Side-chain substitutions in a minibinder against a bacterial DUF4242 protein

The surface this binder covered on its target, a bacterial DUF4242 domain-containing protein, ran along a helix rich in glutamate and glutamine and across neighbouring loops bearing glycine, proline and several hydrophobic side chains. The binder was a helical miniprotein of 94 residues. All structures and binding effects here were computed, so experiments might tell a different story.

Target sequence: MPKYLIEREIPGAGKLTAEELRGISQQSCSVLNRLGPGIQWIQSYVTGDKVYCVYIAPNEALIRQHAEEGGFPANRISEVTAVIDPATAG

Starting binder: SLAEELAERVKSLSRREAYRFLAALRDELRGRVALFPGDEELRRIFRALEGRVRAAREALRGGGKSLFAGTAFLAVVQIAHTVAALRRARRRAQ

The two are predicted to dock like this:
């Protein structure tokens, strides 16, 4: 099943409190529960003004549907073709 | 940025006050959006704002403190998106 990287431009994301991040996460999970087990949120990286999310889903359309229902920006969606780390060098 | 300013304003308010602030902005934007009834992009973006404000209200009424904080922030982001979409709609109409 494909893996996707989603870039979300969210001004001030780096200043979000733990409480706000918990609430955003609860909202995302609520939408995911409605959409079913075919879409899986793996993890997200919150930076100053941008959030990078990693999802597994059957297609890009379901990623966009989650974004629309959850109120999340989805400025760029890219299919992940490889994951590398130091072990790849060896 | 507008989103950062609004987010700080929301953080400085009680939950009930923050909800009322967000709802007032949604109502103001509804009037402005109505000026461009044929603009599908704008209509879709504003409809999402209505959903975000509704989610914040639901969180205020029966959700926890964290759910309100998150849904309020998402509403702030969607307000900023709606303002940007209004600017595009005005340019398209010129």
């Amino acid at each position: 099943m494909p893996k996707y990287l989603i870039e979300r431009e969210i001004p001030g994301a780096g200043k979000l409190t733990a409480e706000e991040l918990r609430g955003i996460s609860q909202q995302s999970c609520s939408v995911l529960n409605r959409l079913g087990p075919g879409i899986q949120w793996i993890q997200s990286y919150v930076t100053g003004d941008k959030v990078y999310c990693v999802y597994i889903a059957p297609n890009e359309a379901l990623i966009r549907q989650h974004a629309e229902e959850g109120g999340f920006p989805a400025n760029r969606i890219s299919e992940v073709t490889a994951v590398i780390d130091p072990a790849t060098a060896g | 940025s507008l989103a950062e300013e609004l987010a700080e304003r929301v953080k400085s308010l009680s939950r009930r006050e923050a909800y009322r602030f967000l709802a007032a902005l949604r109502d103001e934007l509804r009037g402005r959006v109505a000026l461009f009834p044929g603009d599908e992009e704008l209509r879709r973006i504003f409809r999402a704002l209505e959903g975000r404000v509704r989610a914040a209200r639901e969180a205020l009424r029966g959700g926890g403190k964290s759910l309100f904080a998150g849904t309020a922030f998402l509403a702030v982001v969607q307000i900023a998106h709606t303002v940007a979409a209004l600017r595009r709609a005005r340019r398209r109409a010129q």

At the start, the binder's fourth helix supplied most of the interface, with Phe73 and Leu74 against a hydrophobic patch formed by the target's Ile10, Leu16, Ile24 and Phe72. Its first and third helices added further contacts. Each mutant was compared with the baseline, meaning the best design up to that point.

K11R was predicted to make a far tighter binder than the starting design. In the binder's first helix, Lys11 had formed a salt bridge with target Glu20. Arginine kept the bridge and also lay against the glutamate, suggesting that its broad, flat guanidinium group suited this partner better than a compact amine. This mutant became the baseline.

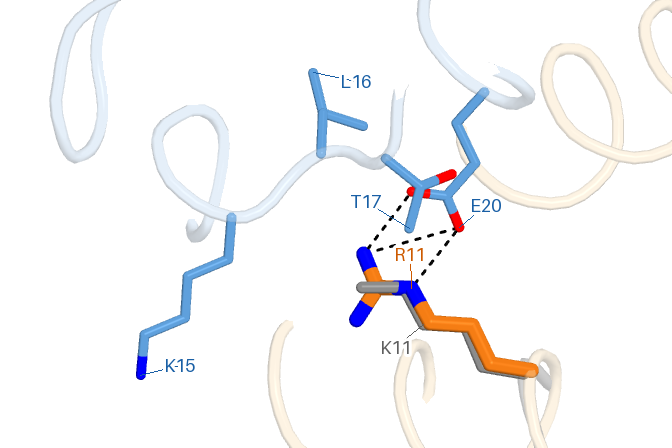
K11R near target Lys15 and Glu20, with the old side chain in gray, the new one in orange and target residues in blue. Throughout, dashed lines are the polar contacts of just the one model drawn; the text goes by what most predictions agree on, which may be fewer bonds.

The binder with L67V was expected to bind less avidly than the baseline. Leu67, early in the fourth helix, had rested against target Gln26 and Gln27 and hydrogen-bonded to Gln26 through its backbone. Valine retained only the packing with Gln26, perhaps because it was too short to span both glutamines. Leucine stayed.

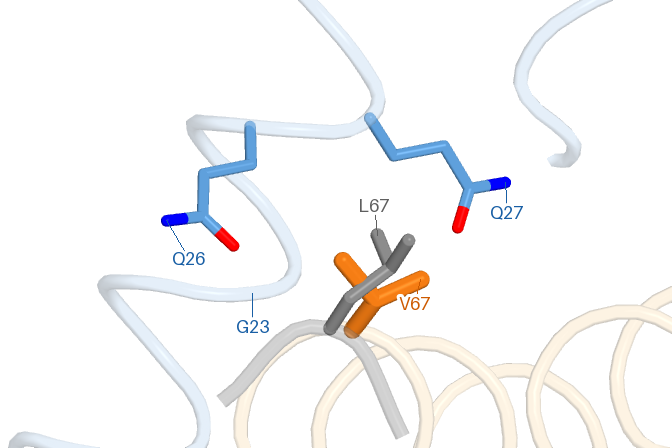
L67V beside target Gly23, Gln26 and Gln27.

R11F sharply reduced predicted binding and was dropped. The mutant could not be placed reliably on the target, so its contacts were unknown. Phenylalanine carries no charge, however, and losing the salt bridge to target Glu20 was a plausible cause.

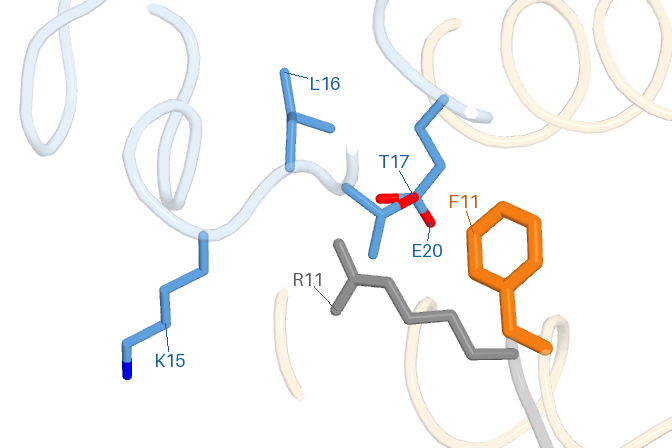
R11F with target Lys15, Leu16, Thr17 and Glu20.

Together, R52K, K65D, T71N and L74F gave a looser binder in the predictions. Lys52 preserved the old contacts with target Gly70 and Gly71, and Asn71, like the threonine before it, only grazed target Gln27. Phe74 reached more of the hydrophobic patch than leucine had, while Asp65 put a negative charge near target Glu19, where lysine had packed. Repulsion or crowding could have been responsible, but neither was isolated, and none of the substitutions was kept.

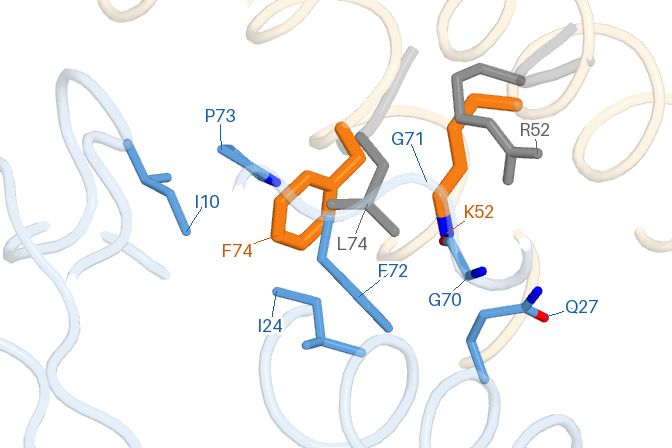
L74F and R52K among target Ile10, Ile24, Gly70, Gly71 and Phe72.

With A69Q, the binder was expected to hold the target far less avidly. Ala69 in the fourth helix had sat against target Glu19 and Glu20. In the mutant, the binder adopted a different pose, with the glutamine against target Pro73. The original arrangement probably had little room for a long side chain here, and alanine remained.

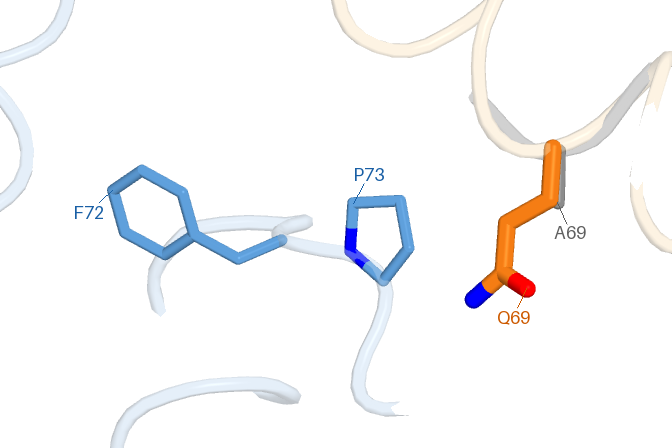
A69Q near target Phe72 and Pro73, with the old binder laid onto the new pose.

G64D boosted predicted binding and was carried forward. Gly64, in the loop before the binder's fourth helix, had made no lasting contact, whereas aspartate hydrogen-bonded to target Gln26. A few contacts elsewhere lapsed, including that of binder Lys65 with target Glu19. The new bond may have helped, and replacing a flexible glycine may also have steadied the loop.

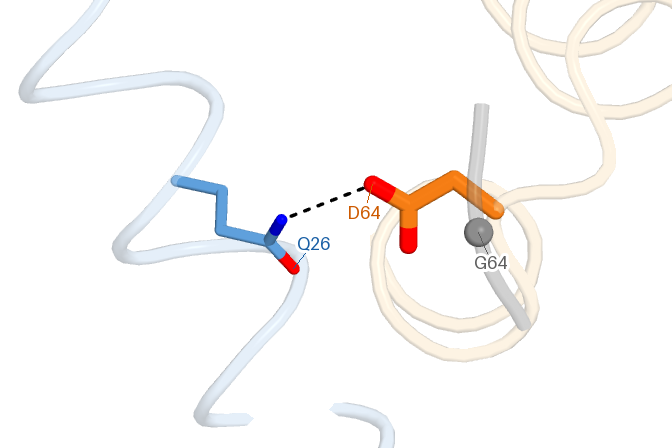
G64D beside target Gln26.

A48I made the modelled binder looser than this new baseline and was set aside. Ala48 in the third helix had no regular partner, and isoleucine merely brushed target Gly71. Binder Leu74 actually gained packing with target Ile24 and Gln27, so the contacts did not explain the decline.

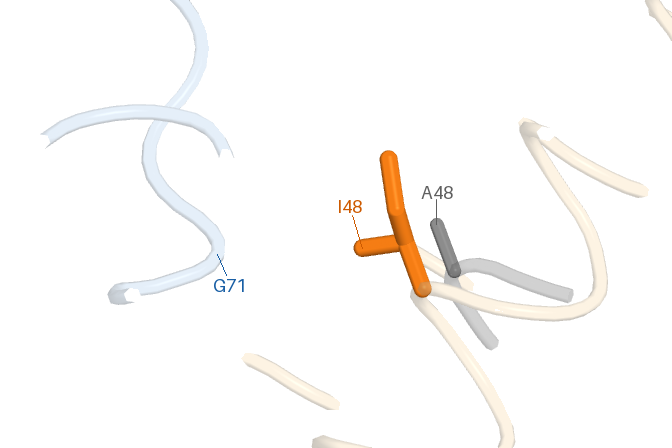
A48I beside target Gly71.

The S66Y mutant was predicted to bind less avidly. Ser66 in the fourth helix had leaned on target Arg22, and tyrosine extended that contact to Glu19. Meanwhile, binder Asp64 lost its hydrogen bond to target Gln26, hinting that the bulky ring disturbed the adjacent loop. Serine was retained.

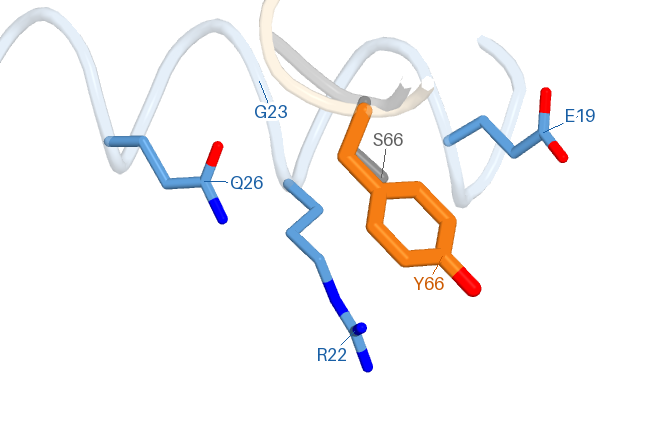
S66Y with target Glu19, Arg22 and Gln26.

Combining E4N, K65M, A69S and L74F greatly reduced computed binding. Asn4 only skimmed target Pro11 and Gly12, where glutamate had packed, and Met65 stayed marginal to target Glu19. Ser69 kept alanine's partners, while Phe74 added target Ile10 and Ile24. Binder Asp64 lost its hydrogen bond to target Gln26, and Leu67 its packing there. New polar contacts elsewhere evidently did not compensate, but no single substitution could be blamed. The baseline stood.

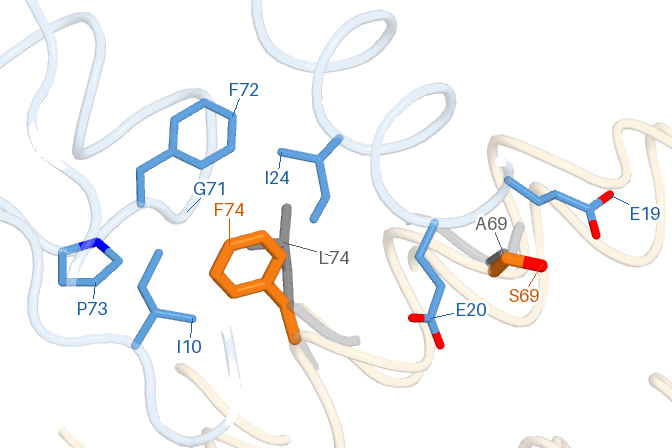
L74F and A69S with target Ile10, Glu19, Glu20, Ile24 and Phe72.

L74M yielded a tighter binder in the predictions and joined the baseline. Leucine had packed against target Phe72, whereas methionine reached target Ile10 and Ile24. Its flexible, unbranched chain may have followed the shape of the patch more closely. Binder Arg11 and Arg52 also gained hydrogen bonds to the target backbone, at Lys15 and Gly70 respectively.

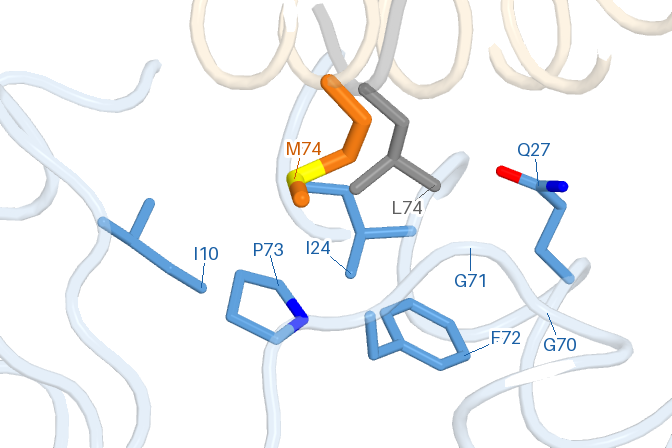
L74M among target Ile10, Ile24 and Phe72.

Tried with Met74 in place, A48I was again expected to lower avidity for the target. This time isoleucine settled against target Gly71, where alanine had made no steady contact. However, binder Met74 and Val77 both lost their packing with target Ile10, and Phe73 lost its packing with target Glu20. The local gain seemed to come at the fourth helix's expense, and the baseline was unchanged.

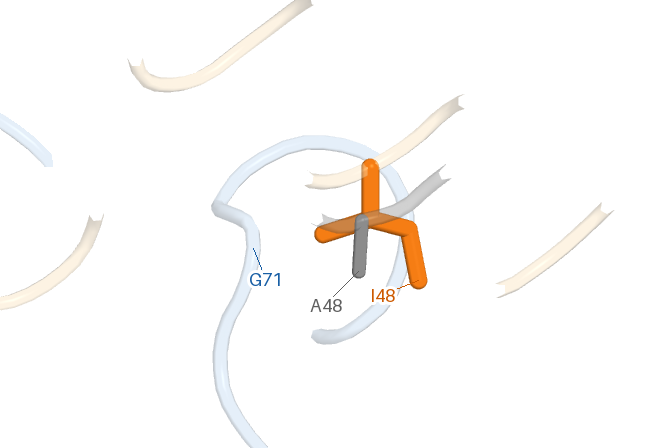
A48I next to target Gly71.

F73Y did not appreciably alter predicted binding and was not adopted. The binder's Phe73 had touched target Ile10, Leu16 and Glu20. Tyrosine kept only Leu16 of these but hydrogen-bonded to the backbone of target Pro11, apparently a roughly even trade of packing for a polar contact.

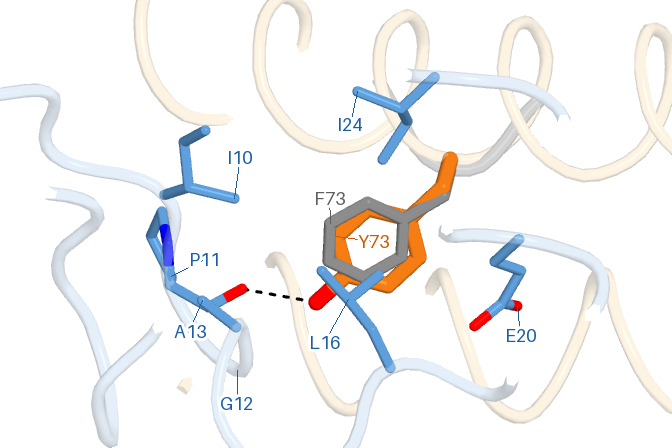
F73Y with target Ile10, Pro11, Leu16 and Glu20.

A3V, G70K, F73I and M74Q together were predicted to make a far looser binder, and all were discarded. No trustworthy pose emerged to explain why. Binder Gly70 had lain just within reach of target Glu20, Gly23 and Ile24, where lysine might not fit, and Gln74 would bring a polar amide to the hydrophobic patch. Either might have hurt, as might the changes to Ala3, which had touched target Pro11, and to Phe73.

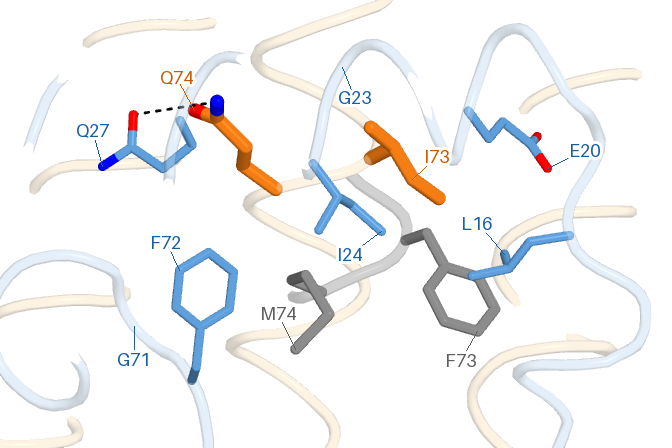
F73I and M74Q with target Leu16, Glu20, Ile24 and Phe72.

The binder with R52S was expected to bind about as avidly as the baseline, which stayed in place. Serine kept this third-helix position against target Gly71 but gave up the hydrogen bond to the backbone of target Gly70. Binder Arg47 and Ala48 picked up contacts with target Glu68 and Gly71 respectively, so the smaller residue may have compensated by letting the helix approach.

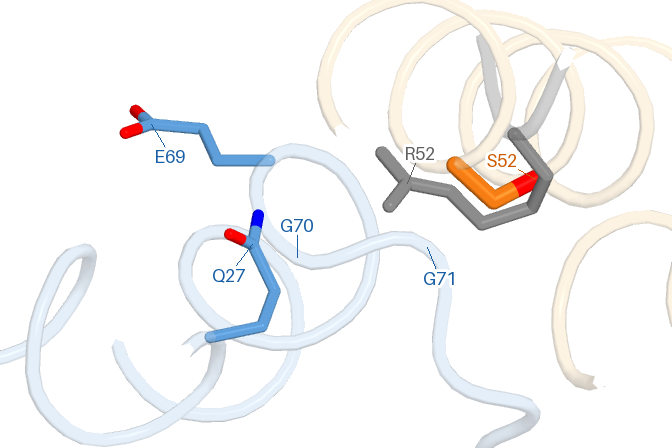
R52S near target Glu69, Gly70 and Gly71.

Q78N left computed binding essentially unchanged and was not taken up. In the binder's fourth helix, glutamine and asparagine both hydrogen-bonded to the backbone of target Gly71. The amide apparently did the same job on a chain one carbon shorter.

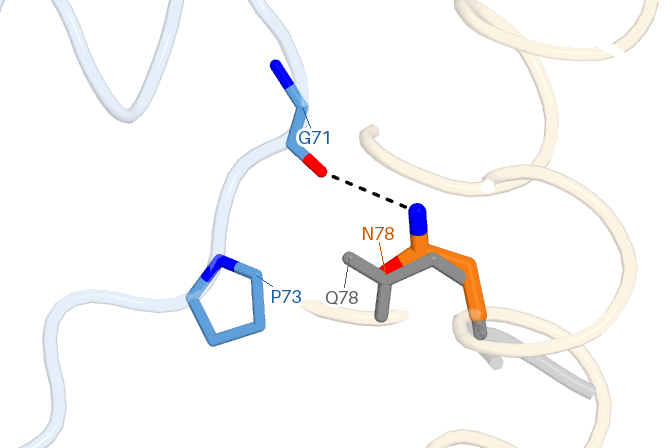
Q78N beside target Gly71 and Pro73.

A48I, R52S, F73I and Q78N together produced a tighter binder in the predictions, and all four entered the baseline. Ile48 now nestled against target Glu68, Gly71, Phe72 and Pro73. Ser52 still touched target Gly71, and Asn78 kept its hydrogen bond while adding contact with target Pro73. Ile73 held on to target Glu20 but gave up Ile10 and Leu16.

Alone, A48I had been unfavourable and R52S and Q78N neutral, while F73I was never tested singly. One reading was that shorter side chains nearby gave Ile48 room to seat against the target loop, but the credit belonged to the combination.

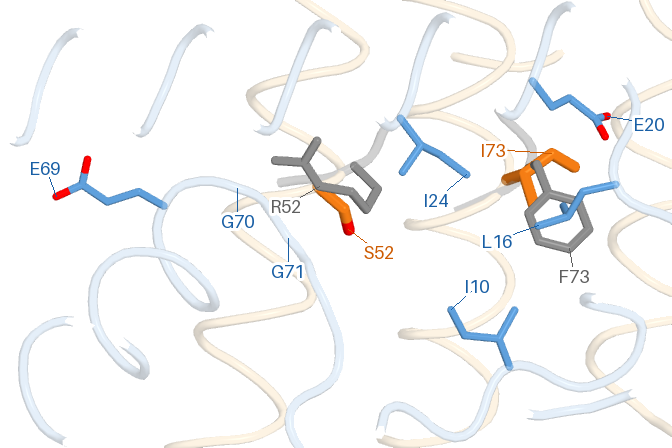
F73I and R52S with target Ile10, Leu16, Glu20 and Gly71.

The L67R mutant was predicted to bind about as avidly as this baseline, so leucine stayed. Like leucine, arginine lay along target Gln26 and Gln27, supporting the idea that reach mattered here more than charge. Binder Asp64 lost its hydrogen bond to target Gln26 at no evident net cost, so that bond did not appear indispensable.

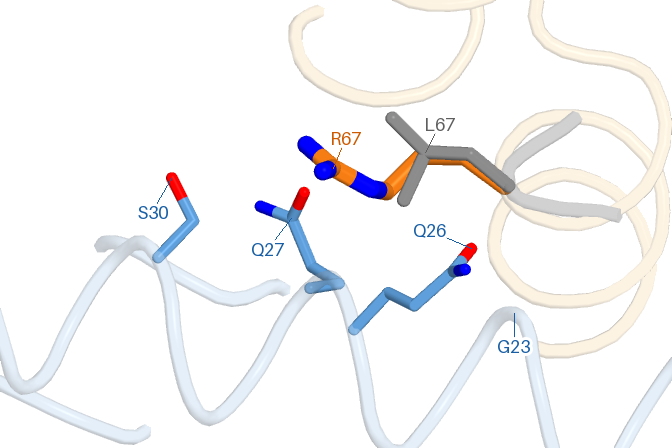
L67R beside target Gln26, Gln27 and Ser30.

M74L made no real difference to modelled binding, and methionine was kept. Leucine maintained contact with target Ile24 and Phe72 but not Ile10, while binder Ile73 gained target Leu16. Methionine's earlier advantage therefore seemed to depend on its neighbours.

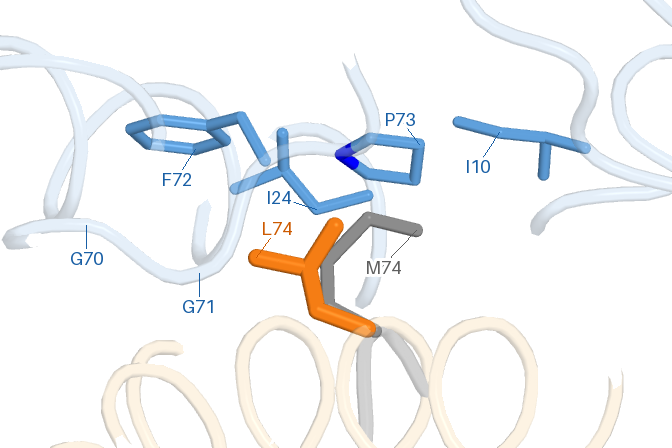
M74L among target Ile10, Ile24 and Phe72.

M74W was predicted to loosen binding and was rejected. Tryptophan touched all of methionine's partners plus target Pro73, but binder Ala55 lost contact with target Gln27. The large, rigid ring may have propped part of the interface open.

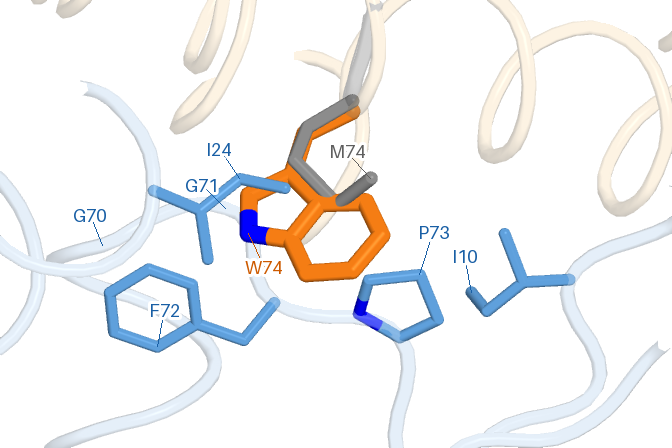
M74W among target Ile10, Ile24, Phe72 and Pro73.

The best design overall carried K11R, A48I, R52S, G64D, F73I, L74M and Q78N. It was predicted to bind far better than the starting binder, through a confidently modelled interface.

Final binder: SLAEELAERVRSLSRREAYRFLAALRDELRGRVALFPGDEELRRIFRILEGSVRAAREALRGGDKSLFAGTAIMAVVNIAHTVAALRRARRRAQ

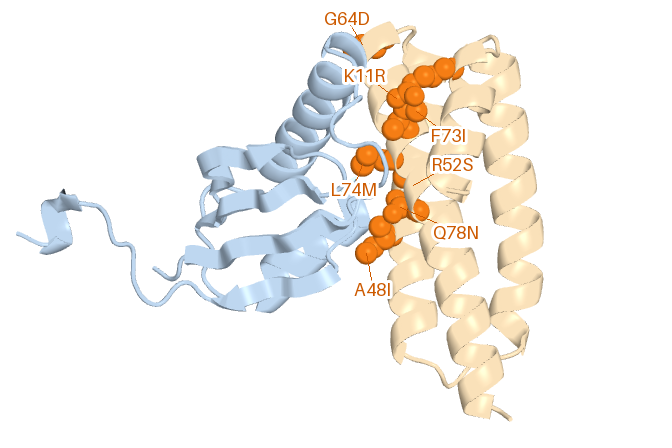
The whole final complex, with the target in pale blue, the binder in pale orange and side chains that differ from the start as orange spheres.

Against this target, the predictions favoured a hydrophobic centre supported by polar contacts. At binder position 74, that meant a medium-sized nonpolar side chain for the target's Ile10, Ile24 and Phe72 patch: methionine, or equally leucine in the final setting. Around it, they favoured arginine at 11 for target Glu20, aspartate at 64 near target Gln26, and a residue at 67 long enough to lie along target Gln26 and Gln27. Isoleucine at 48 covered the target's Gly71 to Pro73 loop, but was favoured only in the company of Ser52, Ile73 and Asn78.

The predictions argued against phenylalanine at binder position 11, valine at 67 and tryptophan at 74, and phenylalanine at 74 appeared only in combinations that fared poorly. They also favoured keeping Ser66 and Ala69 small where the binder met the target's Glu19, Glu20 and Arg22, since the larger side chain tried at each position lowered expected binding.